User: What is the target?

Expert: It is the protein component of ribonuclease P from Cytophagales, possibly just one domain of it. The binder is a nanobody.

User: Here are the sequences.

Target: MRDCTFSKRERLHSKKLIKELFAKGSSFFLYPFKVIYLNQPNDTTHRLLVSVSKKKLRRAVDRNYIKRRVKEAYRLNKYVLEERGVPKKLIALIYVSQDLMGYREIEPKLKKILHKIPAAKNPTNE

Starting nanobody: EVQLVESGGGVVQPGGSLRLSCVASRIIKRLNVMAWYRQTPGNQRDWLATIDREGEKFYADSVKGRFTVSRDNAKNTVYLQMNSLRPEDTALYYCRDETRDYWGQGTLVTVSS

Backbone model:
């Protein structure tokens, strides 16, 4: 059975870590998301920040609609990271579309994002 | 019907510059989220740059600082200015409308001595 929970520990809320993620993280784009990630090899879980641009979706109800769908898609598909052996990361998913996309559009895009996040194969700290 | 047409590809020496254009059909009332990709044989298309309706720009790390995406809404055109070109930039370059999922036919860029 795949883990489909999304606990408080899996959420990225530390201002220090968010700053580090945006300053040092690697990024790619997969519309409608800008994706930023940063290795945290000593962490016990991946940590996710979901951000929705106020410039794109001005109503809070619309931003919350998107955030809920993105978090749900992550919760159901985060197993991809574990099956790929991806080292623990900070991950930001930044929704940059003016379109109010439904779950059926968001979920496949998120799954592709999870397959694209690099897996580190070599723990070469030494 | 062809919705997006790229042009401006060609042969250029390393360190050189090229400007690619992508003209959208006038039936497309206004440009949405537009992007540039490139592809070498046997590989997936790689994302390079995106420009949204408000002009906000996003770049892949591999081209940041060398490539600039821009748009001219009056001409229904998106541009990719490519500076400091390297042999590894040799590829077929595609324009894409991210909201309508239209692709152009591509324009070939060759960077060689």
């Amino acid at each position: 059975m795949r883990d489909c929970t999304f606990s408080k520990r899996e959420r990225l809320h530390s201002k220090k870590l968010i700053k580090e993620l945006f300053a040092k993280g690697s990024s790619f784009f997969l519309y409608p998301f800008k994706v930023i990630y940063l290795n945290q090899p000593n962490d016990t879980t991946h940590r996710l920040l979901v951000s929705v641009s106020k410039k794109k979706l001005r109503r809070a109800v619309d931003r919350n609609y998107i955030k809920r769908r993105v978090k749900e898609a992550y919760r159901l598909n985060k197993y991809v990271l574990e099956e790929r052996g991806v080292p623990k990361k900070l991950i930001a998913l930044i929704y940059v579309s003016q379109d109010l996309m439904g779950y059926r559009e968001i979920e496949p895009k998120l799954k592709k994002i999870l397959h694209k996040i690099p897996a580190a194969k070599n723990p070469t700290n030494e | 019907e062809v919705q997006l047409v790229e042009s401006g590809g060609g042969v250029v020496q390393p360190g050189g510059s090229l400007r690619l254009s992508c003209v959208a059909s006038r039936i497309i009332k206004r440009l949405n989220v537009m992007a540039w990709y490139r592809q070498t044989p046997g590989n997936q298309r790689d994302w390079l740059a995106t420009i949204d309706r408000e002009g906000e720009k996003f770049y892949a790390d591999s081209v940041k600082g060398r490539f600039t995406v821009s748009r001219d809404n009056a001409k229904n055109t998106v541009y990719l200015q490519m500076n400091s070109l390297r042999p590894e930039d040799t590829a077929l370059y595609y324009c894409r409308d991210e909201t309508r999922d239209y692709w152009g036919q591509g324009t070939l860029v060759t960077v060689s001595s």

Where is the site?

Expert: It spans target Gly25 to Phe29, Tyr31, Lys34, Lys55, Lys56, Ile94, Val96, Gln98 and Asp99, mixing strands with loops. Numbering runs sequentially along each chain, without an antibody scheme. Every structure and binding outcome here is computed, not measured. Each step changes the template, meaning the best design so far.

User: Should I expect E98V to leave binding intact, or change it?

Expert: Change it, much for the worse, according to the prediction. Binder Glu98, in CDR3, rests against target Tyr31, whereas the valine variant has no reliable pose. A short, branched side chain may be a poor substitute there, but no new contacts can be trusted to explain it.

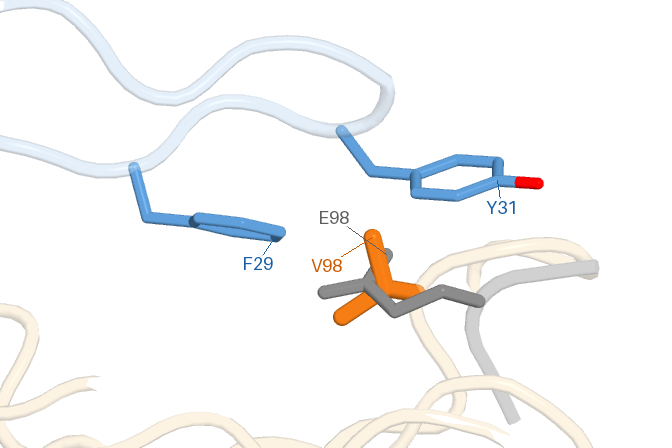
E98V near target Phe29 and Tyr31, with the old side chain gray, the new one orange and target residues blue. Here and below, any dashes link polar atoms that lie close in one sampled model; the text goes by what most predictions agree on, which may be fewer bonds.

User: What consequence does T99M have for binding?

Expert: Predicted binding becomes weaker. At this CDR3 position, threonine and methionine both lie against target Tyr31. The longer, greasier side chain finds no new partner, though the contacts don't explain why it does worse.

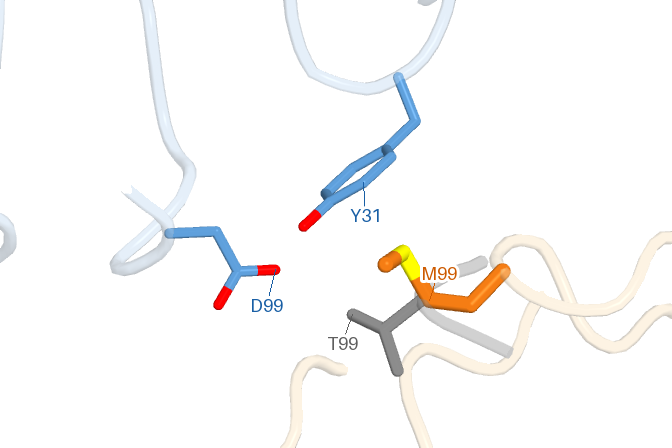
T99M with target Tyr31 and Asp99.

User: Does E54S/T99K make the association less stable?

Expert: No, the modelled association becomes more stable, and this is the new template. In CDR2, binder Glu54 has a salt bridge to target Lys56 and a hydrogen bond to Gln98, while serine only grazes those residues and Lys55. Binder Lys99 keeps the contact with target Tyr31 and adds a salt bridge to target Asp99. Target Phe29 also trades binder Phe58 for Glu98 as a neighbor. The new charge pair is a plausible benefit, but neither change is tested alone.

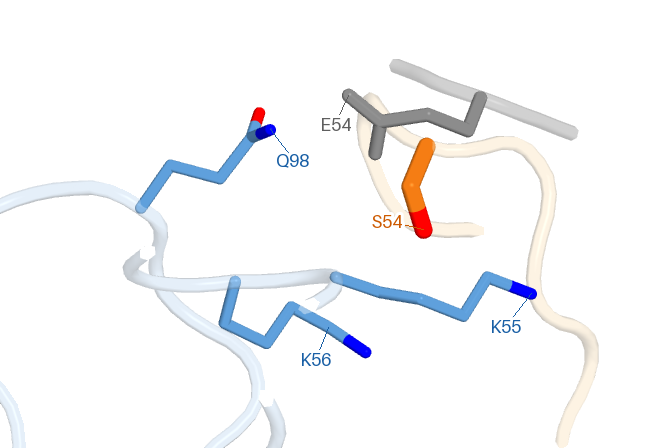
E54S with target Lys55, Lys56 and Gln98.

User: Can the E56D variant out-bind the template?

Expert: Yes, it is predicted to, and Asp56 is carried forward. Binder Glu56, in CDR2, pairs only with target Lys56, but aspartate pairs with both Lys55 and Lys56. The shorter side chain seems to put the same negative charge where both lysines can reach it.

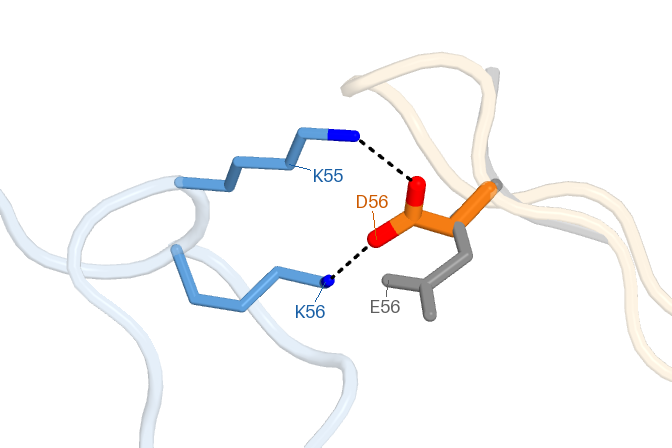
E56D with target Lys55 and Lys56.

User: Does D56L weaken the interaction?

Expert: Yes, it greatly weakens the predicted interaction, and the model cannot place the binder with confidence. Leucine is shaped much like aspartate but has no charge to pair with target Lys55 and Lys56. That suggests the charge is what makes this position useful.

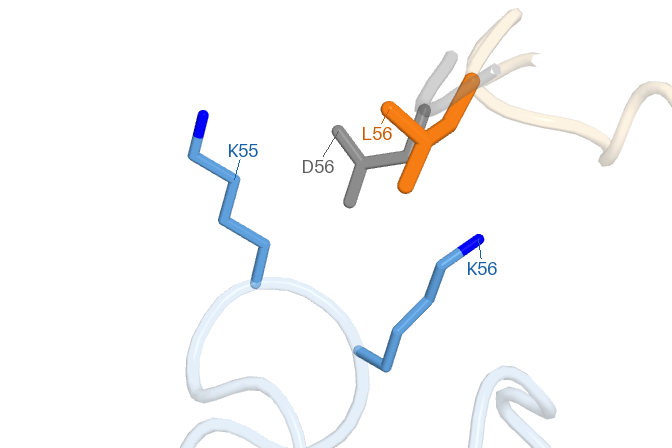
D56L with target Lys55 and Lys56.

User: Should I expect K99L to preserve binding, or alter it?

Expert: Alter it: computed binding is far worse. Binder Lys99 lies against target Tyr31 and pairs with Asp99, whereas leucine just brushes Met101 and Glu105 in a shifted pose. Binder Trp47 leaves target Phe28, binder Arg53 loses its hydrogen bond to Gln98, and binder Phe58 moves from Lys34 to Phe29. The salt bridge may help hold the binder's orientation.

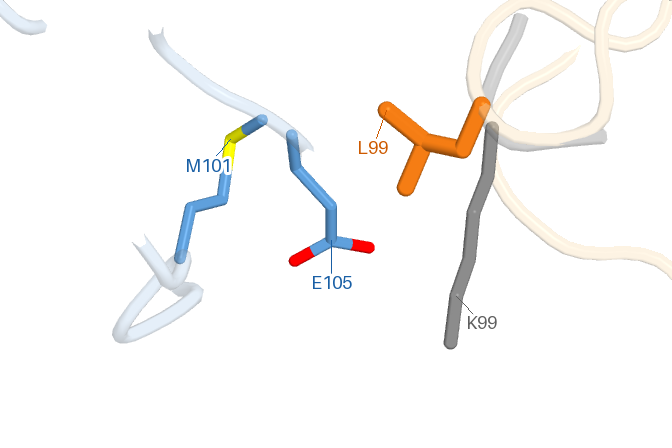
K99L with target Met101 and Glu105, the old binder laid onto the new pose.

User: What does V33N/S54D do to binding?

Expert: Binding is expected to become much weaker, with no dependable pose. In the template, binder Val33 in CDR1 sits against target Tyr31 and Val96, and binder Ser54 lightly touches Lys55, Lys56 and Gln98. An acid might seem suited to those lysines, but it comes with the loss of a hydrophobic side chain, and this step cannot separate the effects.

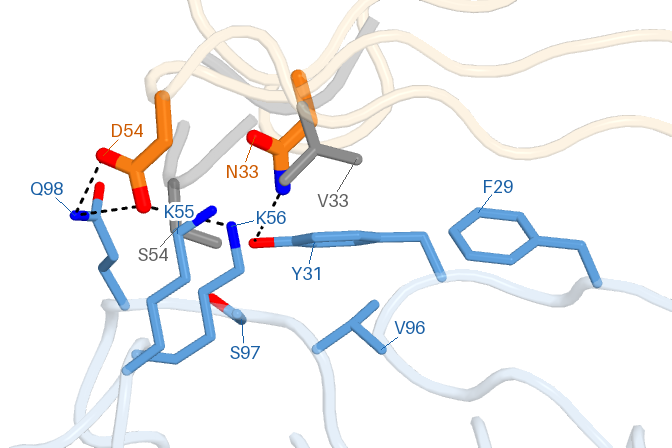
V33N/S54D among target residues including Tyr31, Lys55, Lys56 and Val96.

User: Does D52A/K99G destabilize the association?

Expert: Yes, the modelled association is far less stable, and the pose is different. Binder Asp52, in CDR2, forms a salt bridge with target Lys56, while alanine ends up against Tyr31. Binder Gly99 makes no lasting contact, giving up target Tyr31 and Asp99. Losing both charge pairs probably unseats the binder, though the share of each is unclear.

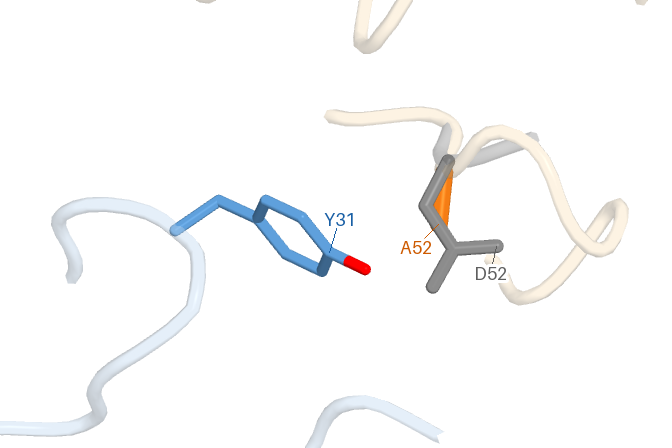
D52A with target Tyr31, the old binder laid onto the new pose.

User: Can V33L out-bind the template?

Expert: No, it falls far short in the prediction. Binder Val33 touches target Tyr31 and Val96, while leucine touches Tyr31 and Phe29 instead. Both are hydrophobic, so size and shape probably matter here too.

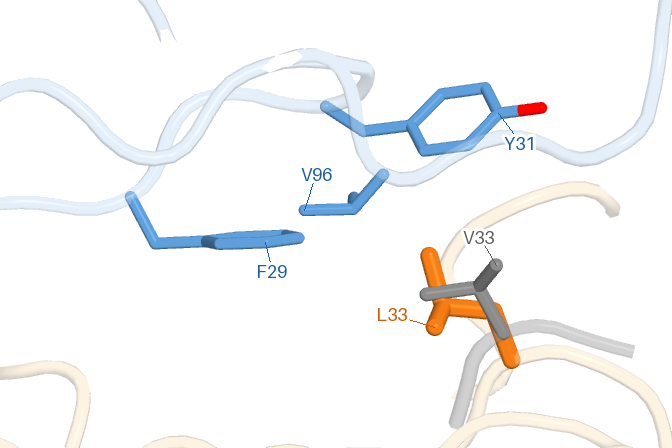
V33L with target Phe29, Tyr31 and Val96.

User: Does V33N alone weaken the interaction?

Expert: Yes, the computed interaction is much weaker. Asparagine replaces valine's packing against target Tyr31 and Val96 with a hydrogen bond to Tyr31, and the pose moves. Binder Trp47, Thr50 and Phe58 gather on Tyr31. Trp47 loses target Phe28, Thr50 loses Phe29, and binder Asp56 loses Lys55. The hydrogen bond appears a poor trade for a snug nonpolar fit. This change is damaging even without S54D, so that one's effect remains unknown.

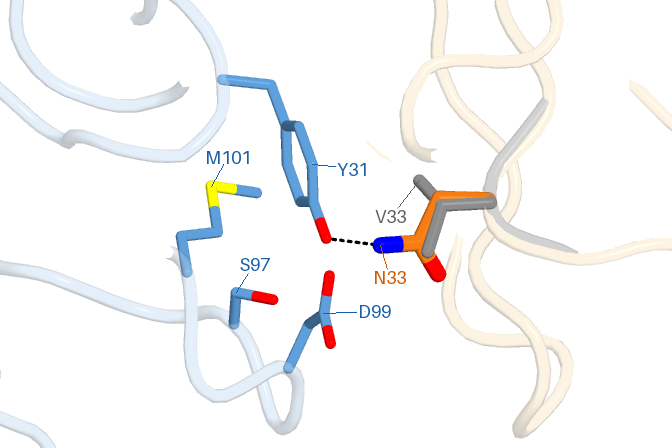
V33N with target Tyr31, Ser97, Asp99 and Met101, the old binder laid onto the new pose.

User: Should I expect F58Y to leave binding as it is?

Expert: No, it improves predicted binding, and Tyr58 joins the template. This CDR2 ring stays against target Lys34 and Val96, and its new hydroxyl allows a hydrogen bond to target Lys56. Adding a bond while keeping the packing probably explains the gain, even though binder Lys64 now comes near the similarly charged target Lys34.

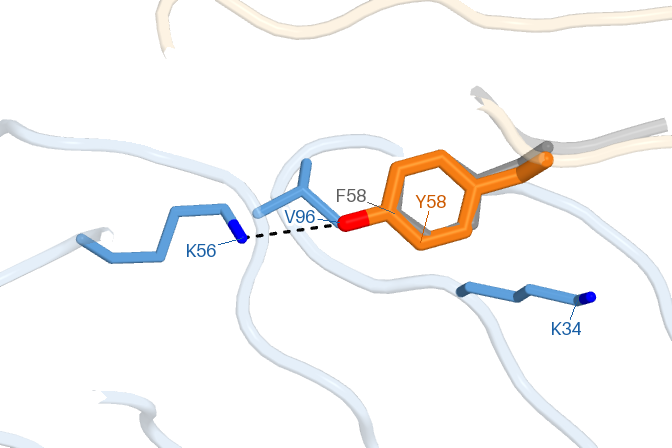
F58Y with target Lys34, Lys56 and Val96.

User: What consequence does K99N have?

Expert: Modelled binding becomes much weaker. Asparagine touches and hydrogen-bonds to target Tyr31, but lysine's salt bridge to target Asp99 is gone. Binder Val33 also loses target Val96, and binder Ser54 loses Lys55. Together with the leucine result, this suggests that positive charge and reach matter more here than polarity or bulk.

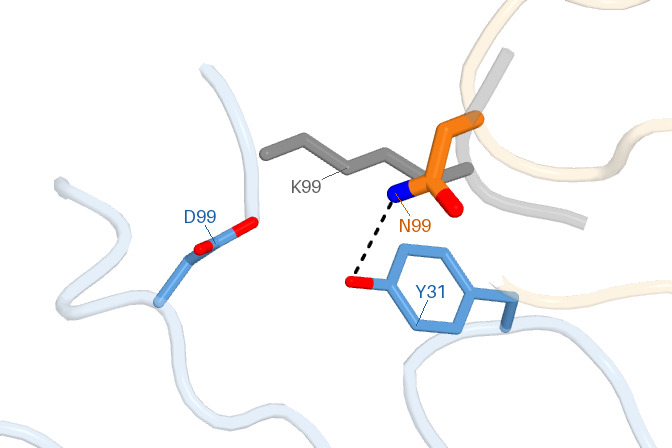
K99N with target Tyr31 and Asp99.

User: Does S54R make the association less stable?

Expert: Yes, it is predicted to be far less stable. Binder Ser54 now nestles against target Lys55 and Lys56. Arginine lies against Lys56 and Gln98 instead, and binder Val33 loses target Val96. A large positive side chain beside two lysines probably brings both crowding and repulsion.

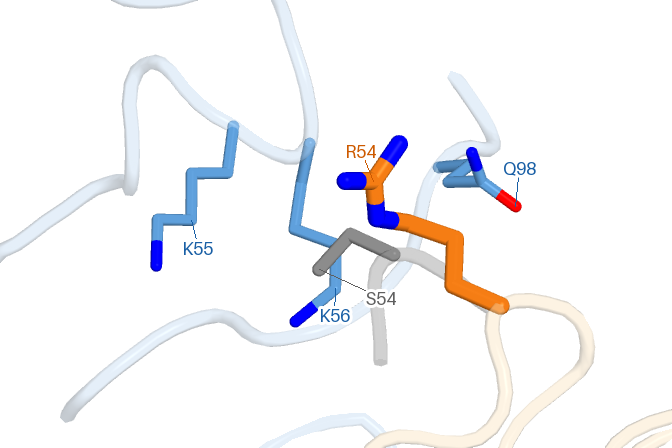
S54R with target Lys55, Lys56 and Gln98.

User: Can the D52R variant bind better than the template?

Expert: No, its expected binding falls far short, and no trustworthy pose emerges. Binder Asp52 sits against target Lys56 and forms a salt bridge with it. Arginine reverses the charge and adds bulk, either of which could disrupt the fit.

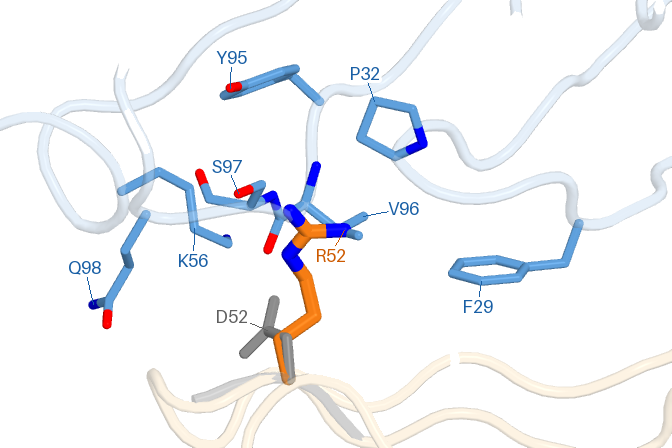
D52R near target Phe29, Lys56, Val96 and Gln98, the variant laid onto the template's pose.

User: Does D52E weaken the interaction?

Expert: Yes, by a wide margin in the prediction. Glutamate keeps the salt bridge to target Lys56 and reaches Val96. However, binder Val33 loses Val96 and binder Ser54 loses Lys55, while binder Lys64 moves away from target Lys34. Charge alone seems insufficient, as the extra methylene may push neighboring contacts apart.

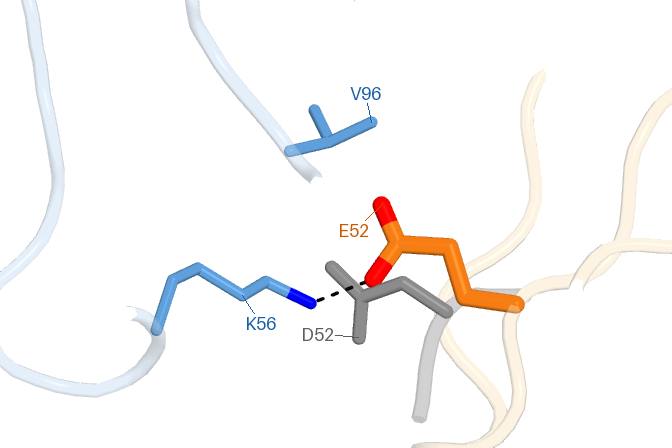
D52E with target Lys56 and Val96.

User: Should I expect D52Y to leave binding intact, or change it?

Expert: Change it, with a steep drop in computed binding. Tyrosine touches target Phe29, Tyr31, Lys56 and Val96, and hydrogen-bonds to the Val96 backbone. But aspartate's salt bridge is gone, as is binder Tyr58's hydrogen bond to Lys56. Binder Val33 and Ser54 again lose target Val96 and Lys55, respectively. The ring apparently makes its contacts at its neighbors' expense.

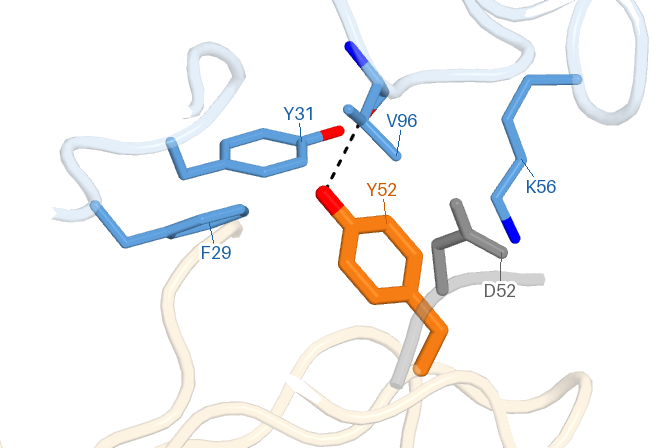
D52Y with target Phe29, Tyr31, Lys56 and Val96.

User: What effect does R53G have on binding?

Expert: Predicted binding becomes stronger, and Gly53 is kept. Binder Arg53, in CDR2, hydrogen-bonds to target Gln98, which glycine hardly reaches. Binder Trp47 gains target Lys34 and binder Asp52 gains Val96. Binder Lys64 moves away from Lys34, and binder Lys99 leaves Tyr31 while still pairing with target Asp99. Glycine may let the loop settle, and shedding a positive charge may help near the target's lysines.

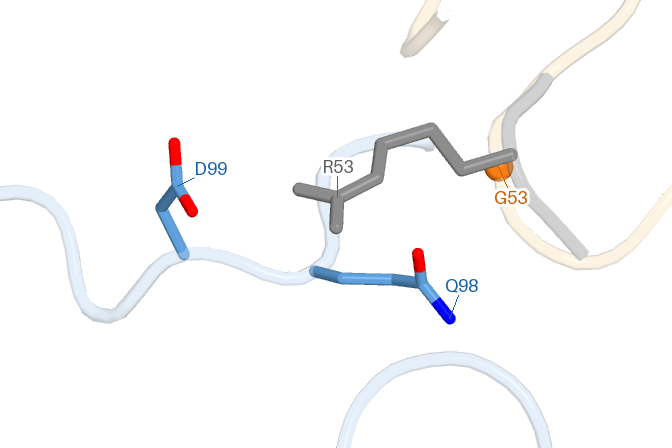
R53G with target Gln98 and Asp99.

User: Which design is best overall?

Expert: The one carrying R53G/E54S/E56D/F58Y/T99K. It is predicted to bind far better than the starting nanobody, with a confidently modelled interface.

Final sequence: EVQLVESGGGVVQPGGSLRLSCVASRIIKRLNVMAWYRQTPGNQRDWLATIDGSGDKYYADSVKGRFTVSRDNAKNTVYLQMNSLRPEDTALYYCRDEKRDYWGQGTLVTVSS

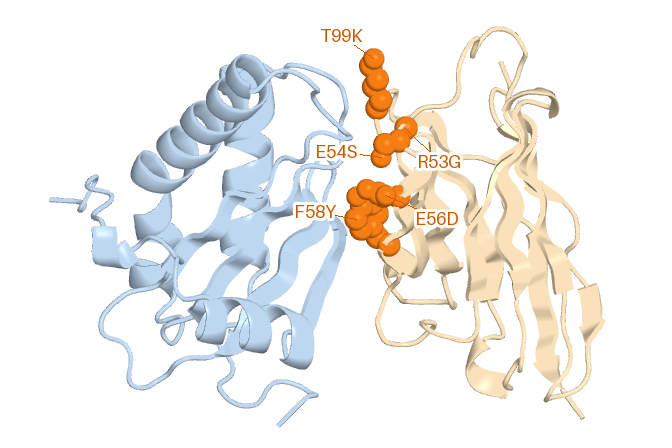
The final complex, with the target pale blue, the binder pale orange and side chains that differ from the start as orange spheres.

User: What does this target want from a binder?

Expert: The predictions favor short acids facing its lysines: binder Asp52 for target Lys56, and binder Asp56 for both Lys55 and Lys56. They also favor small residues in that loop, Gly53 and Ser54, although serine's benefit is never isolated. Binder Tyr58 supplies a ring for target Lys34 and Val96 and a hydroxyl for Lys56. In CDR3, they favor a long, positive Lys99 opposite target Asp99.

The target's nonpolar patch suits compact binder Val33 against Tyr31 and Val96, and binder Glu98 along Phe29 and Tyr31. Framework Trp47 covers target Phe28, Phe29 and Lys34, and binder Thr50 touches Phe29, but neither is varied.

On the binder, the predictions argue against arginine at 52 to 54, anything longer than aspartate at 52, and removing the charge at 56 or 99. They also disfavor leucine or asparagine at 33, and valine at 98.